Here is the target, a PilZ domain-containing protein from Gammaproteobacteria: MKDQRQFLRKALHCTVSIFDENQKSVGVMADYSDTGIMIASYQAIAVNQTFHFSMIDLPGNSGTKRSGRIEVQSAWCDKINTTQFGTGFRLLKADDSAKQMFQSYDAAQ

And here is the starting binder, a nanobody: DVQLQASGGGSVQAGGSLRLSCVASQNISRFVGLGWYRQVPGSQRERVALISAILIKYAGSVEGRFTISRDNAKNSIYLQMNNLKPEDSAVYYCRADLRRDYWGQGTQVTVSS

The two are predicted to dock like this:
């Protein structure tokens, strides 16, 4: 019998790059849900800490990048392959631009 | 792997109250999010309430009537449902968001007018 449960963590159909407050690259968003995001990175990220990140994408190869700001709290961090870590974050706040970006990702599903 | 056991459903008259419980098989302090969802036959599950470390959100249709809470020592979350209405009738599922979605088996809530 097919599992009837929904999968609310969703993949992305475009690259979403993550930058810290100093505009240094942190990694890329690997997936998201209504409660949080996962970021893939080459460096481990400390858990139970609050971060302010920028999300940047270029939807559909248009000429205009979108940028949104999020406040997140790391919940877990583990190696996901030989070179990368995955970090799960609780989404605490998103500005209007980030909310619109997430809405567009939901629509592209 | 995370296992979730939901309980506390039942039948009540409109205006009544129920308290749902969900027990997780492991420490909930690492979860990205926890919540309650509900489903009527033929529809998608809809979010009723979610709770994370510092964030609580409710569906507009239940705000002021439902309260989500957590007890980390018991690895549990709860949904206190007050002033129940017939449109609240559904199977209620708890959900854990960690690396992927985990769902409880559901508990039926039936509200008669």
């Amino acid at each position: 019998m097919k599992d009837q449960r929904q999968f609310l963590r969703k993949a992305l159909h475009c690259t979403v790059s993550i930058f810290d407050e100093n505009q240094k690259s942190v990694g890329v968003m690997a997936d998201y849900s209504d409660t949080g995001i996962m970021i893939a990175s080459y460096q481990a990220i400390a858990v139970n800490q609050t971060f302010h990140f920028s999300m940047i994408d270029l939807p559909g190869n248009s000429g205009t990048k979108r940028s949104g700001r999020i406040e997140v709290q790391s919940a877990w961090c583990d190696k996901i392959n030989t070179t990368q870590f995955g970090t799960g974050f609780r989404l605490l706040k998103a500005d209007d631009s980030a909310k619109q970006m997430f809405q567009s990702y939901d629509a592209a599903q | 792997d995370v296992q979730l056991q939901a309980s506390g459903g039942g039948s009540v008259q409109a205006g009544g109250s129920l308290r749902l419980s969900c027990v997780a098989s492991q420490n909930i302090s690492r979860f990205v999010g926890l919540g309650w969802y509900r489903q009527v036959p033929g529809s998608q599950r809809e979010r009723v309430a979610l709770i994370s470390a510092i964030l609580i959100k409710y569906a507009g249709s239940v705000e002021g009537r439902f309260t989500i809470s957590r007890d980390n020592a018991k690895n549990s979350i709860y949904l206190q449902m007050n002033n129940l209405k017939p449109e609240d009738s559904a199977v209620y599922y708890c959900r854990a968001d960690l690396r992927r979605d985990y769902w409880g088996q559901g508990t039926q809530v039936t509200v008669s007018s």

The site combines target strands, including Trp76, Asp78 and the stretch from Phe89 to Leu92, with loops carrying Phe7, Leu8, Arg9, Asp34 and Thr35. At the outset, the nanobody's CDR1 lies against the target's Arg90, CDR2 touches Thr35 and Leu92, and CDR3 spans Arg9 and Trp76. Framework residues reach the target's Leu8 and Asp34. We number each chain sequentially, without an antibody scheme. Every structure and outcome we discuss is a model's prediction, untested at the bench.

We begin with two swaps, S52Y and R100K, and relative to the starting design the pair is predicted to bind far worse. The binder's Ser52, in CDR2, only grazes the target's Arg90, and Arg100, in CDR3, only grazes Arg9. The variant has no reliable pose. Tyrosine may be too bulky here, but we cannot separate the swaps.

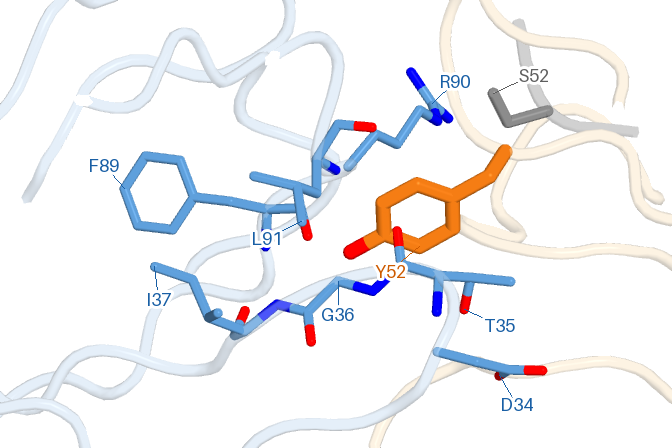
S52Y laid onto the earlier pose near target Thr35 and Arg90, with the old side chain gray, the new one orange and target residues blue. The close-ups each come from a single predicted structure, whose polar contacts are dashed; a bond that most other predictions lack is treated as absent in the text.

In round two, the L50F change is predicted to hurt binding badly. The binder's Leu50, in CDR2, rests on the target's Thr35, and with phenylalanine the model cannot place the nanobody with confidence. Both side chains are hydrophobic, so the likely trouble is the ring's size and shape.

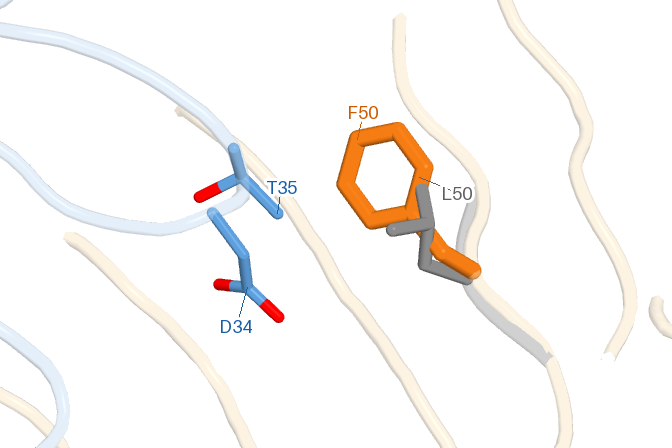
L50F laid onto the earlier pose, beside target Asp34 and Thr35.

Next comes a variant with S29H, F31W, D97E and L98F, and its modelled affinity falls sharply. The binder's Ser29 and Phe31 hydrogen-bond through their backbones to the target's Arg90, while Leu98 lies on Trp76. Binder Asp97 forms a salt bridge with the target's Arg9 and hydrogen bonds with Ser33 and Thr35. All these side chains grow at once, and no dependable pose emerges to tell us which matters.

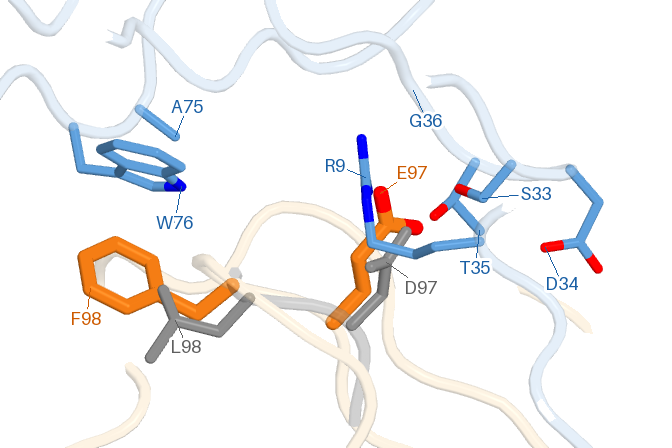
D97E and L98F laid onto the earlier pose, near target Arg9, Thr35 and Trp76.

For the binder carrying R30E and R99P, association is predicted to be strongly disfavored. Both arginines, in CDR1 and CDR3 respectively, form salt bridges with the target's Asp78, and Arg99 also lies on Trp76. The variant's placement is uncertain, but glutamate would put like charges together, and proline removes a charge while constraining the loop.

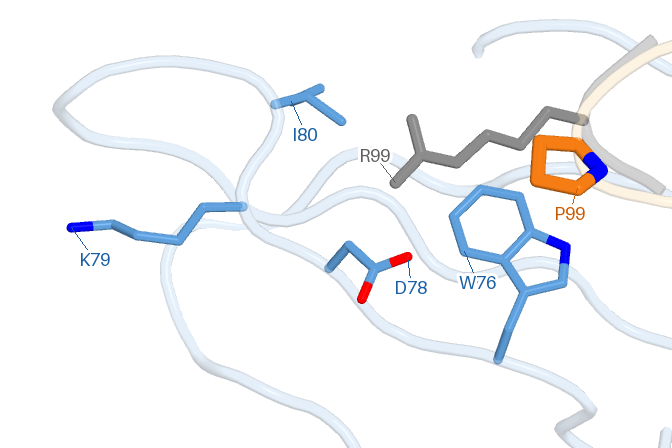
R99P laid onto the earlier pose, by target Trp76 and Asp78.

Round five brings S29E and D97G. Expected affinity for the target: much worse, with no trustworthy pose. The binder's Ser29 meets the target's Arg90 through its backbone, which glutamate could in principle still do. Glycine, however, has no side chain to replace Asp97's bonds to the target's Arg9, Ser33 and Thr35, making it the likelier culprit.

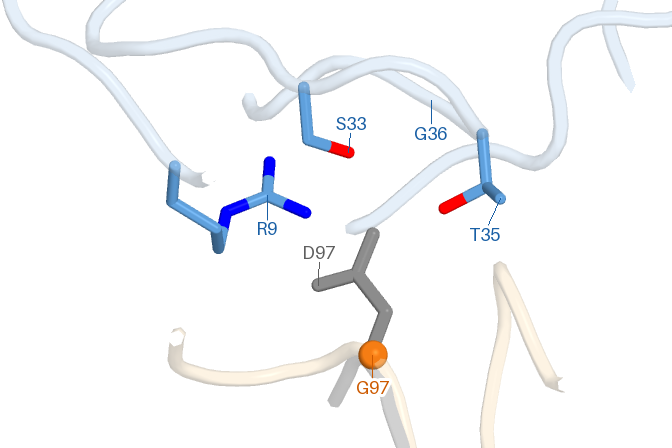
D97G laid onto the earlier pose, facing target Arg9, Ser33 and Thr35.

Now take I54T, R95F, L98F and D101I. Relative to the starting design, this combination is predicted to bind better. In CDR3, position 95 trades Leu8 packing and an Asp34 salt bridge for contact with the target's Phe7. Ile101 lies against the target's Arg9, where aspartate bonded to the backbone. Phe98 keeps its hold on the target's Trp76 and adds a backbone hydrogen bond to Arg9.

There are costs, too. Position 54 lets go of the target's Leu92, and the binder's Arg30 and Tyr37 lose their bonds to Asp78 and Asp34. Hydrophobic side chains may suit the greasy patch around the target's Phe7 and Leu8 better than charges do, though no single swap can take the credit. All four go into the working design.

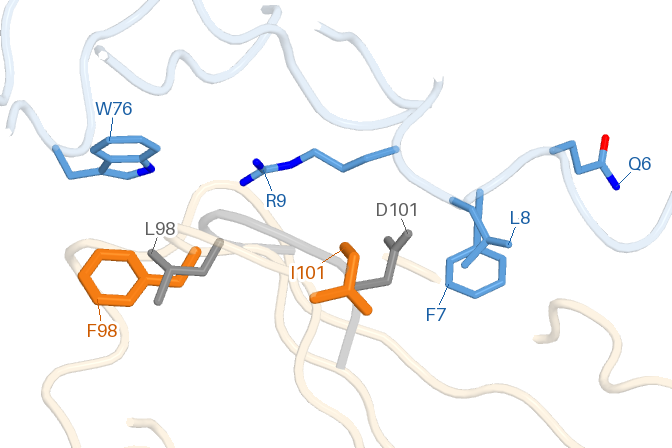
D101I and L98F, with target Phe7, Leu8, Arg9 and Trp76.

In round seven, the combination of V32L, S52K, K57L and D97T is expected to hurt binding severely. The binder's Val32 nestles among the target's Thr35, Gly88, Phe89 and Arg90, Ser52 now touches Thr35, and Lys57 only skims Asp34. The model finds no convincing pose. Crowding at 32 or 52 could be responsible, as could losing Asp97's charge.

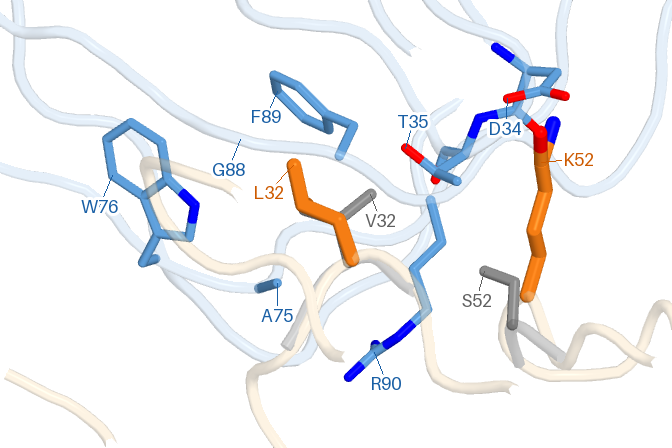
V32L and S52K, near target Thr35, Gly88, Phe89 and Arg90.

With F98L and R99I on the binder, predicted affinity drops far below the working design's. Phe98 and Arg99 both lie on the target's Trp76, and the arginine also pairs with Asp78. The variant has no settled pose. Leucine was workable at 98 in the starting design, so suspicion leans toward the loss of Arg99.

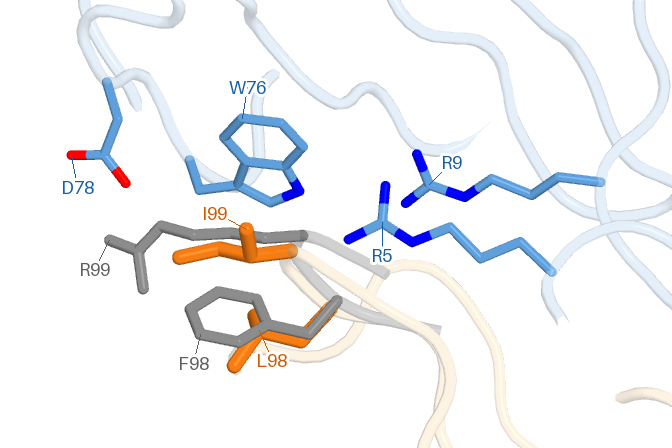
R99I and F98L, beside target Trp76 and Asp78.

For the binder carrying S29L, A53L, D97Y and R100K, modelled association is heavily disfavored, and we get no credible pose. Binder Ser29 and Ala53 contact the target's Arg90, while Arg100 scarcely reaches Arg9. Tyrosine at 97 would push a large, neutral ring into the polar spot by the target's Arg9, Ser33 and Thr35, which is one plausible cause among several.

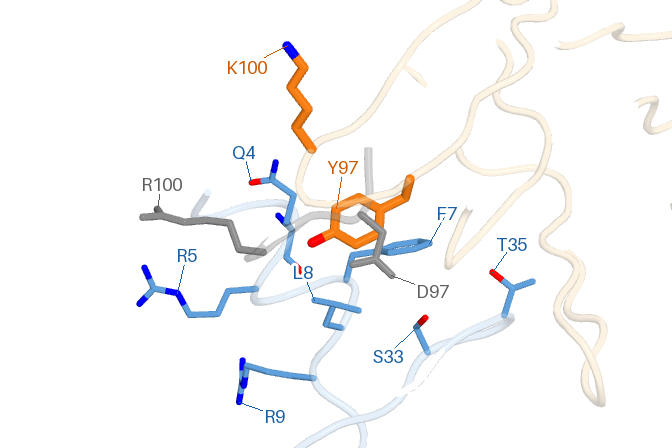
D97Y and R100K, around target Arg9, Ser33 and Thr35.

Round ten pairs K57D with D97N. Predicted affinity: worse. The binder's Asn97 still hydrogen-bonds to the target's Arg9, but the salt bridge and the bonds to Ser33 and Thr35 disappear. Asp57 makes no lasting contact, and binder Arg47 loses its salt bridge to the target's Asp34. Both swaps plausibly spoil the match of charges.

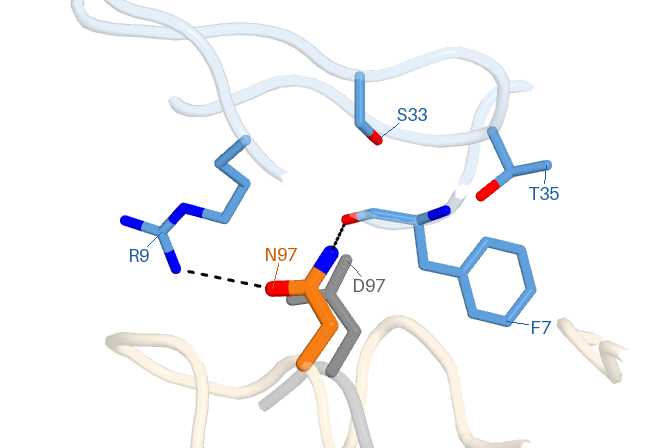
D97N, with target Arg9, Ser33 and Thr35.

Then come S29W, L50N, D97L and R100K, and against the working design this variant is expected to bind much worse. Asparagine replaces the binder leucine that covers the target's Thr35, while leucine replaces the aspartate that pairs with Arg9. Either reversal of polarity could be costly, as could tryptophan's bulk near the target's Arg90. Without a reliable pose, we cannot choose.

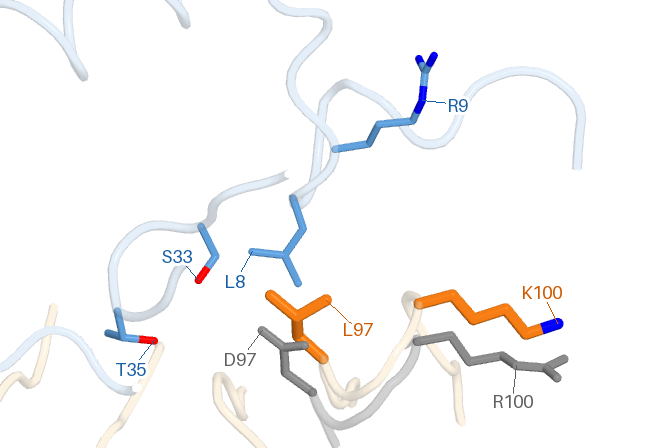
D97L and R100K, near target Leu8, Arg9, Ser33 and Thr35.

In round twelve, the set S29L, V32Q, A53Y and F95N is computed to hurt binding greatly. The binder's Leu29 keeps the backbone bond to the target's Arg90, and Tyr53 reaches Leu92. Gln32 hydrogen-bonds to the target's Arg9 and Trp76 and the backbone of Ile37 and Phe89. But binder Phe98 loses its own backbone bonds to Arg9 and Trp76, and Asn95 gives up the Phe7 packing. Glutamine may be competing with CDR3, a reminder that new hydrogen bonds can come at the expense of existing ones.

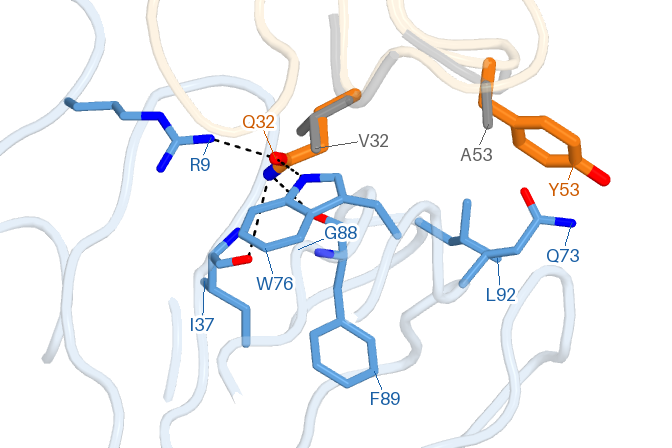
V32Q and A53Y, among target Arg9, Trp76, Phe89 and Leu92.

Our next variant has S29D and K57R, and its predicted affinity rises above the working design's. The binder's Asp29 retains the backbone bond to the target's Arg90, and its negative charge may suit that neighbor. Arg57 hydrogen-bonds to the backbone of the target's Asp34, which lysine hardly reached. Binder Tyr37 also regains its bond to Asp34, and Leu55 meets the target's Leu92. Either swap could be responsible, and both are carried forward.

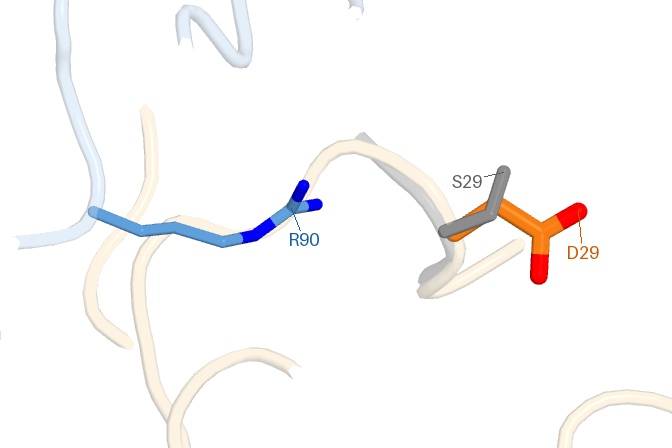
S29D, next to target Arg90.

For the binder carrying D97N and I101R, association is expected to be far less favorable. Asn97 holds the hydrogen bonds to the target's Ser33 and Thr35 but loses the Arg9 salt bridge. Arg101 finds a salt bridge with the target's Asp31, yet puts a positive charge close to Arg9. Binder Phe98 and Tyr37 lose their bonds to Arg9 and Asp34, respectively. We seem to have exchanged attraction to Arg9 for repulsion.

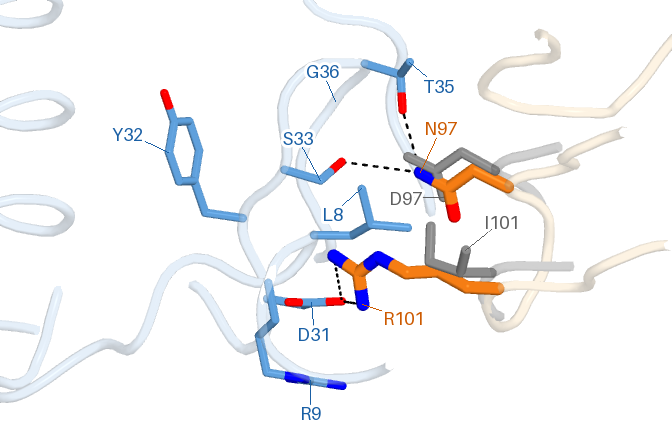
I101R and D97N, with target Arg9, Asp31, Ser33 and Thr35.

Round fifteen tries S52T and R57K. Modelled affinity: far lower. In the working design, Ser52 hydrogen-bonds to the backbone of the target's Thr35, whereas threonine only packs there. Lysine at 57 loses the bond to the target's Asp34 backbone, and neighboring CDR2 contacts reshuffle. Threonine's extra methyl may crowd the loop, though these modest changes do not fully explain so large a drop.

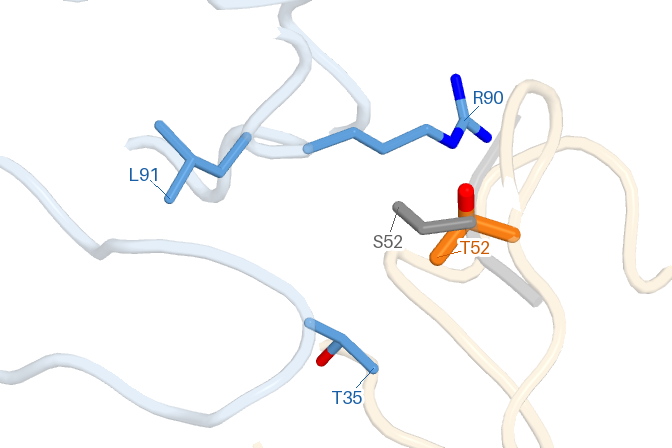
S52T, by target Thr35 and Arg90.

Now consider V32T, G33S, A53N and I101M, which together are predicted to bind far worse than the working design. Threonine brings a hydroxyl into the binder's snug contact with the target's Gly88 and Phe89. Binder positions 33 and 53, lightly touching Thr35 and Arg90 respectively, both grow, and methionine replaces the isoleucine on the target's Leu8 and Arg9. The pose becomes uncertain, so the cause stays open.

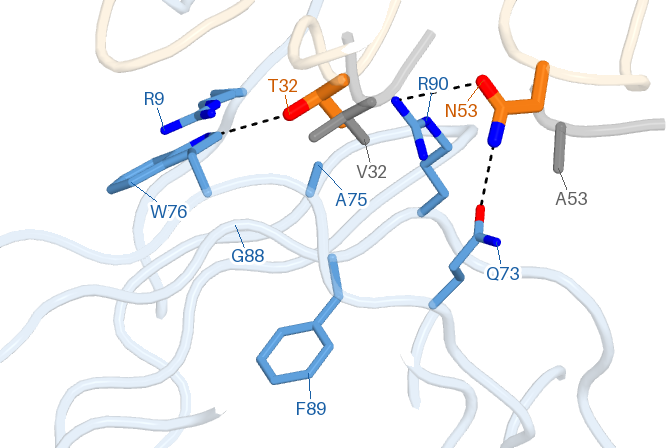
V32T and A53N, near target Gly88, Phe89 and Arg90.

In round seventeen, the D97T change alone is predicted to hurt binding badly, leaving no dependable pose. Threonine can hydrogen-bond, but it is neutral and branched, and cannot reproduce aspartate's salt bridge to the target's Arg9. Since even glutamate appeared in a losing combination, both charge and length may matter here.

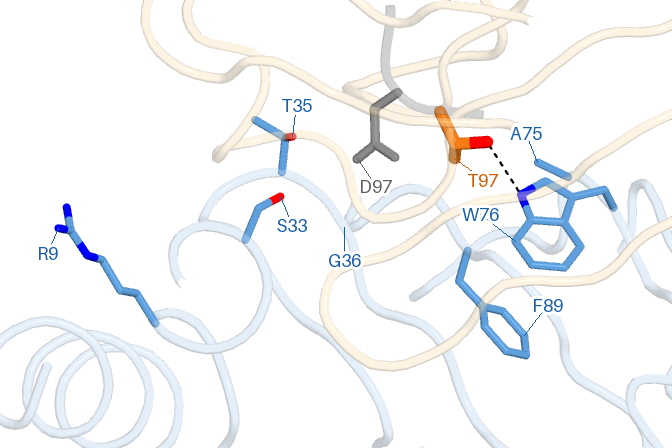
D97T, facing target Arg9, Ser33 and Thr35.

With F95I and F98I on the binder, computed affinity decreases. Phe95 has been resting on the target's Leu8, and isoleucine makes no steady contact. Ile98 keeps the backbone bond to the target's Trp76, but loses the packing against it and the bond to Arg9. The phenyl rings apparently offer a reach and breadth that isoleucine lacks.

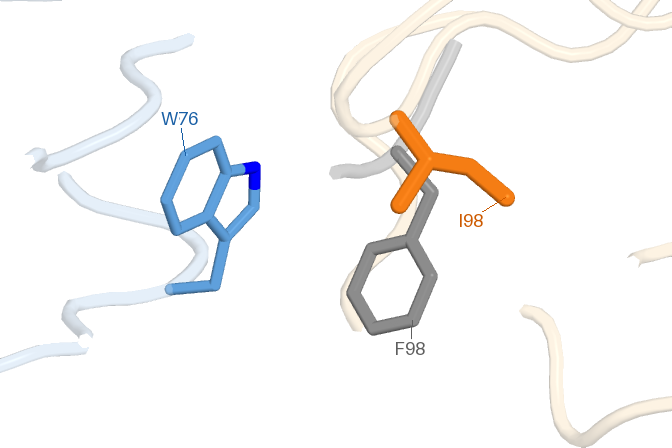
F98I, beside target Trp76.

For the binder carrying S52G, association is predicted to be favored over the working design, and we keep the swap. Glycine gives up serine's hydrogen bond and only brushes the target's Thr35 and Arg90, but the pose shifts. Binder Arg30 now lies against the target's Asn48 and Ala75. Binder Val32 exchanges packing on Thr35 and Gly88 for a backbone bond to Thr35, while Tyr37 loses its Asp34 bond. Perhaps removing the side chain lets the nanobody settle more comfortably, which would fit the poor showing of variants with tyrosine, lysine or threonine here.

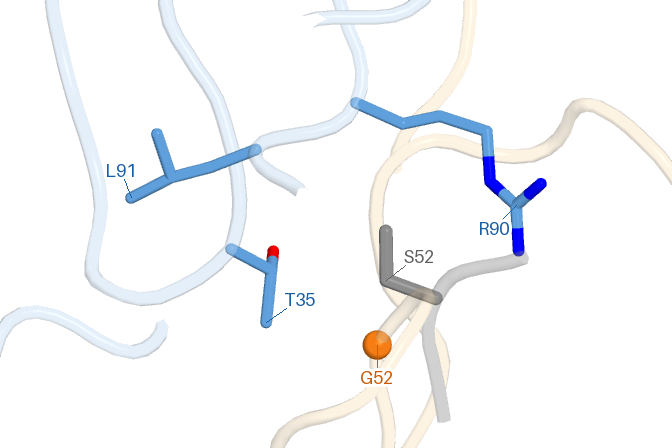
S52G, near target Thr35 and Arg90.

That gives us the best design overall, with a confidently modelled interface and far better predicted binding than the start. It carries S29D, S52G, I54T, K57R, R95F, L98F and D101I: DVQLQASGGGSVQAGGSLRLSCVASQNIDRFVGLGWYRQVPGSQRERVALIGATLIRYAGSVEGRFTISRDNAKNSIYLQMNNLKPEDSAVYYCFADFRRIYWGQGTQVTVSS

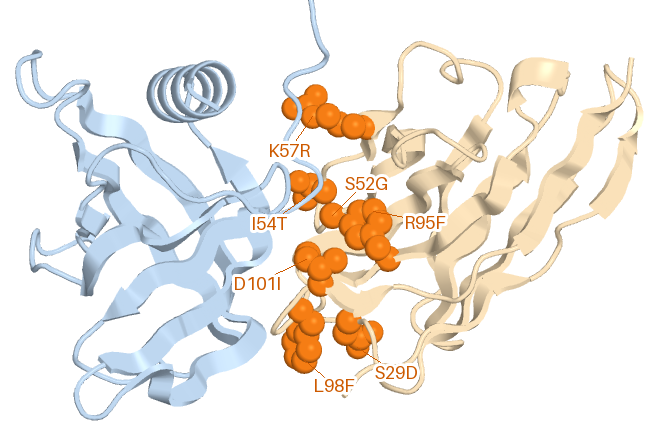
The final complex, with the target pale blue, the binder pale orange and side chains that differ from the start as orange spheres.

So what does this target want? In CDR3, the predictions favor aspartate at 97 against the target's Arg9, phenylalanine at 98 on Trp76, and arginine at 99 reaching Trp76 and Asp78. They favor hydrophobic cover for the target's Phe7 and Leu8, supplied by the binder's Phe95 and Ile101 with framework Tyr37 and Trp103.

In CDR1, the favored design grips the target's Arg90 through the backbones of Asp29 and Phe31, with compact Val32 against Phe89. In CDR2, it has leucine at 50 on the target's Thr35, glycine at 52 leaving room, and arginine at 57, which ends up in a salt bridge with Asp34.

The predictions argue against neutralizing position 97, adding positive charge beside the target's Arg9, enlarging 32, 50 or 52, and shrinking the rings at 95 and 98. The evidence is clearest at 50, 52 and 97, where swaps are tested alone; elsewhere, we are inferring from swaps made together.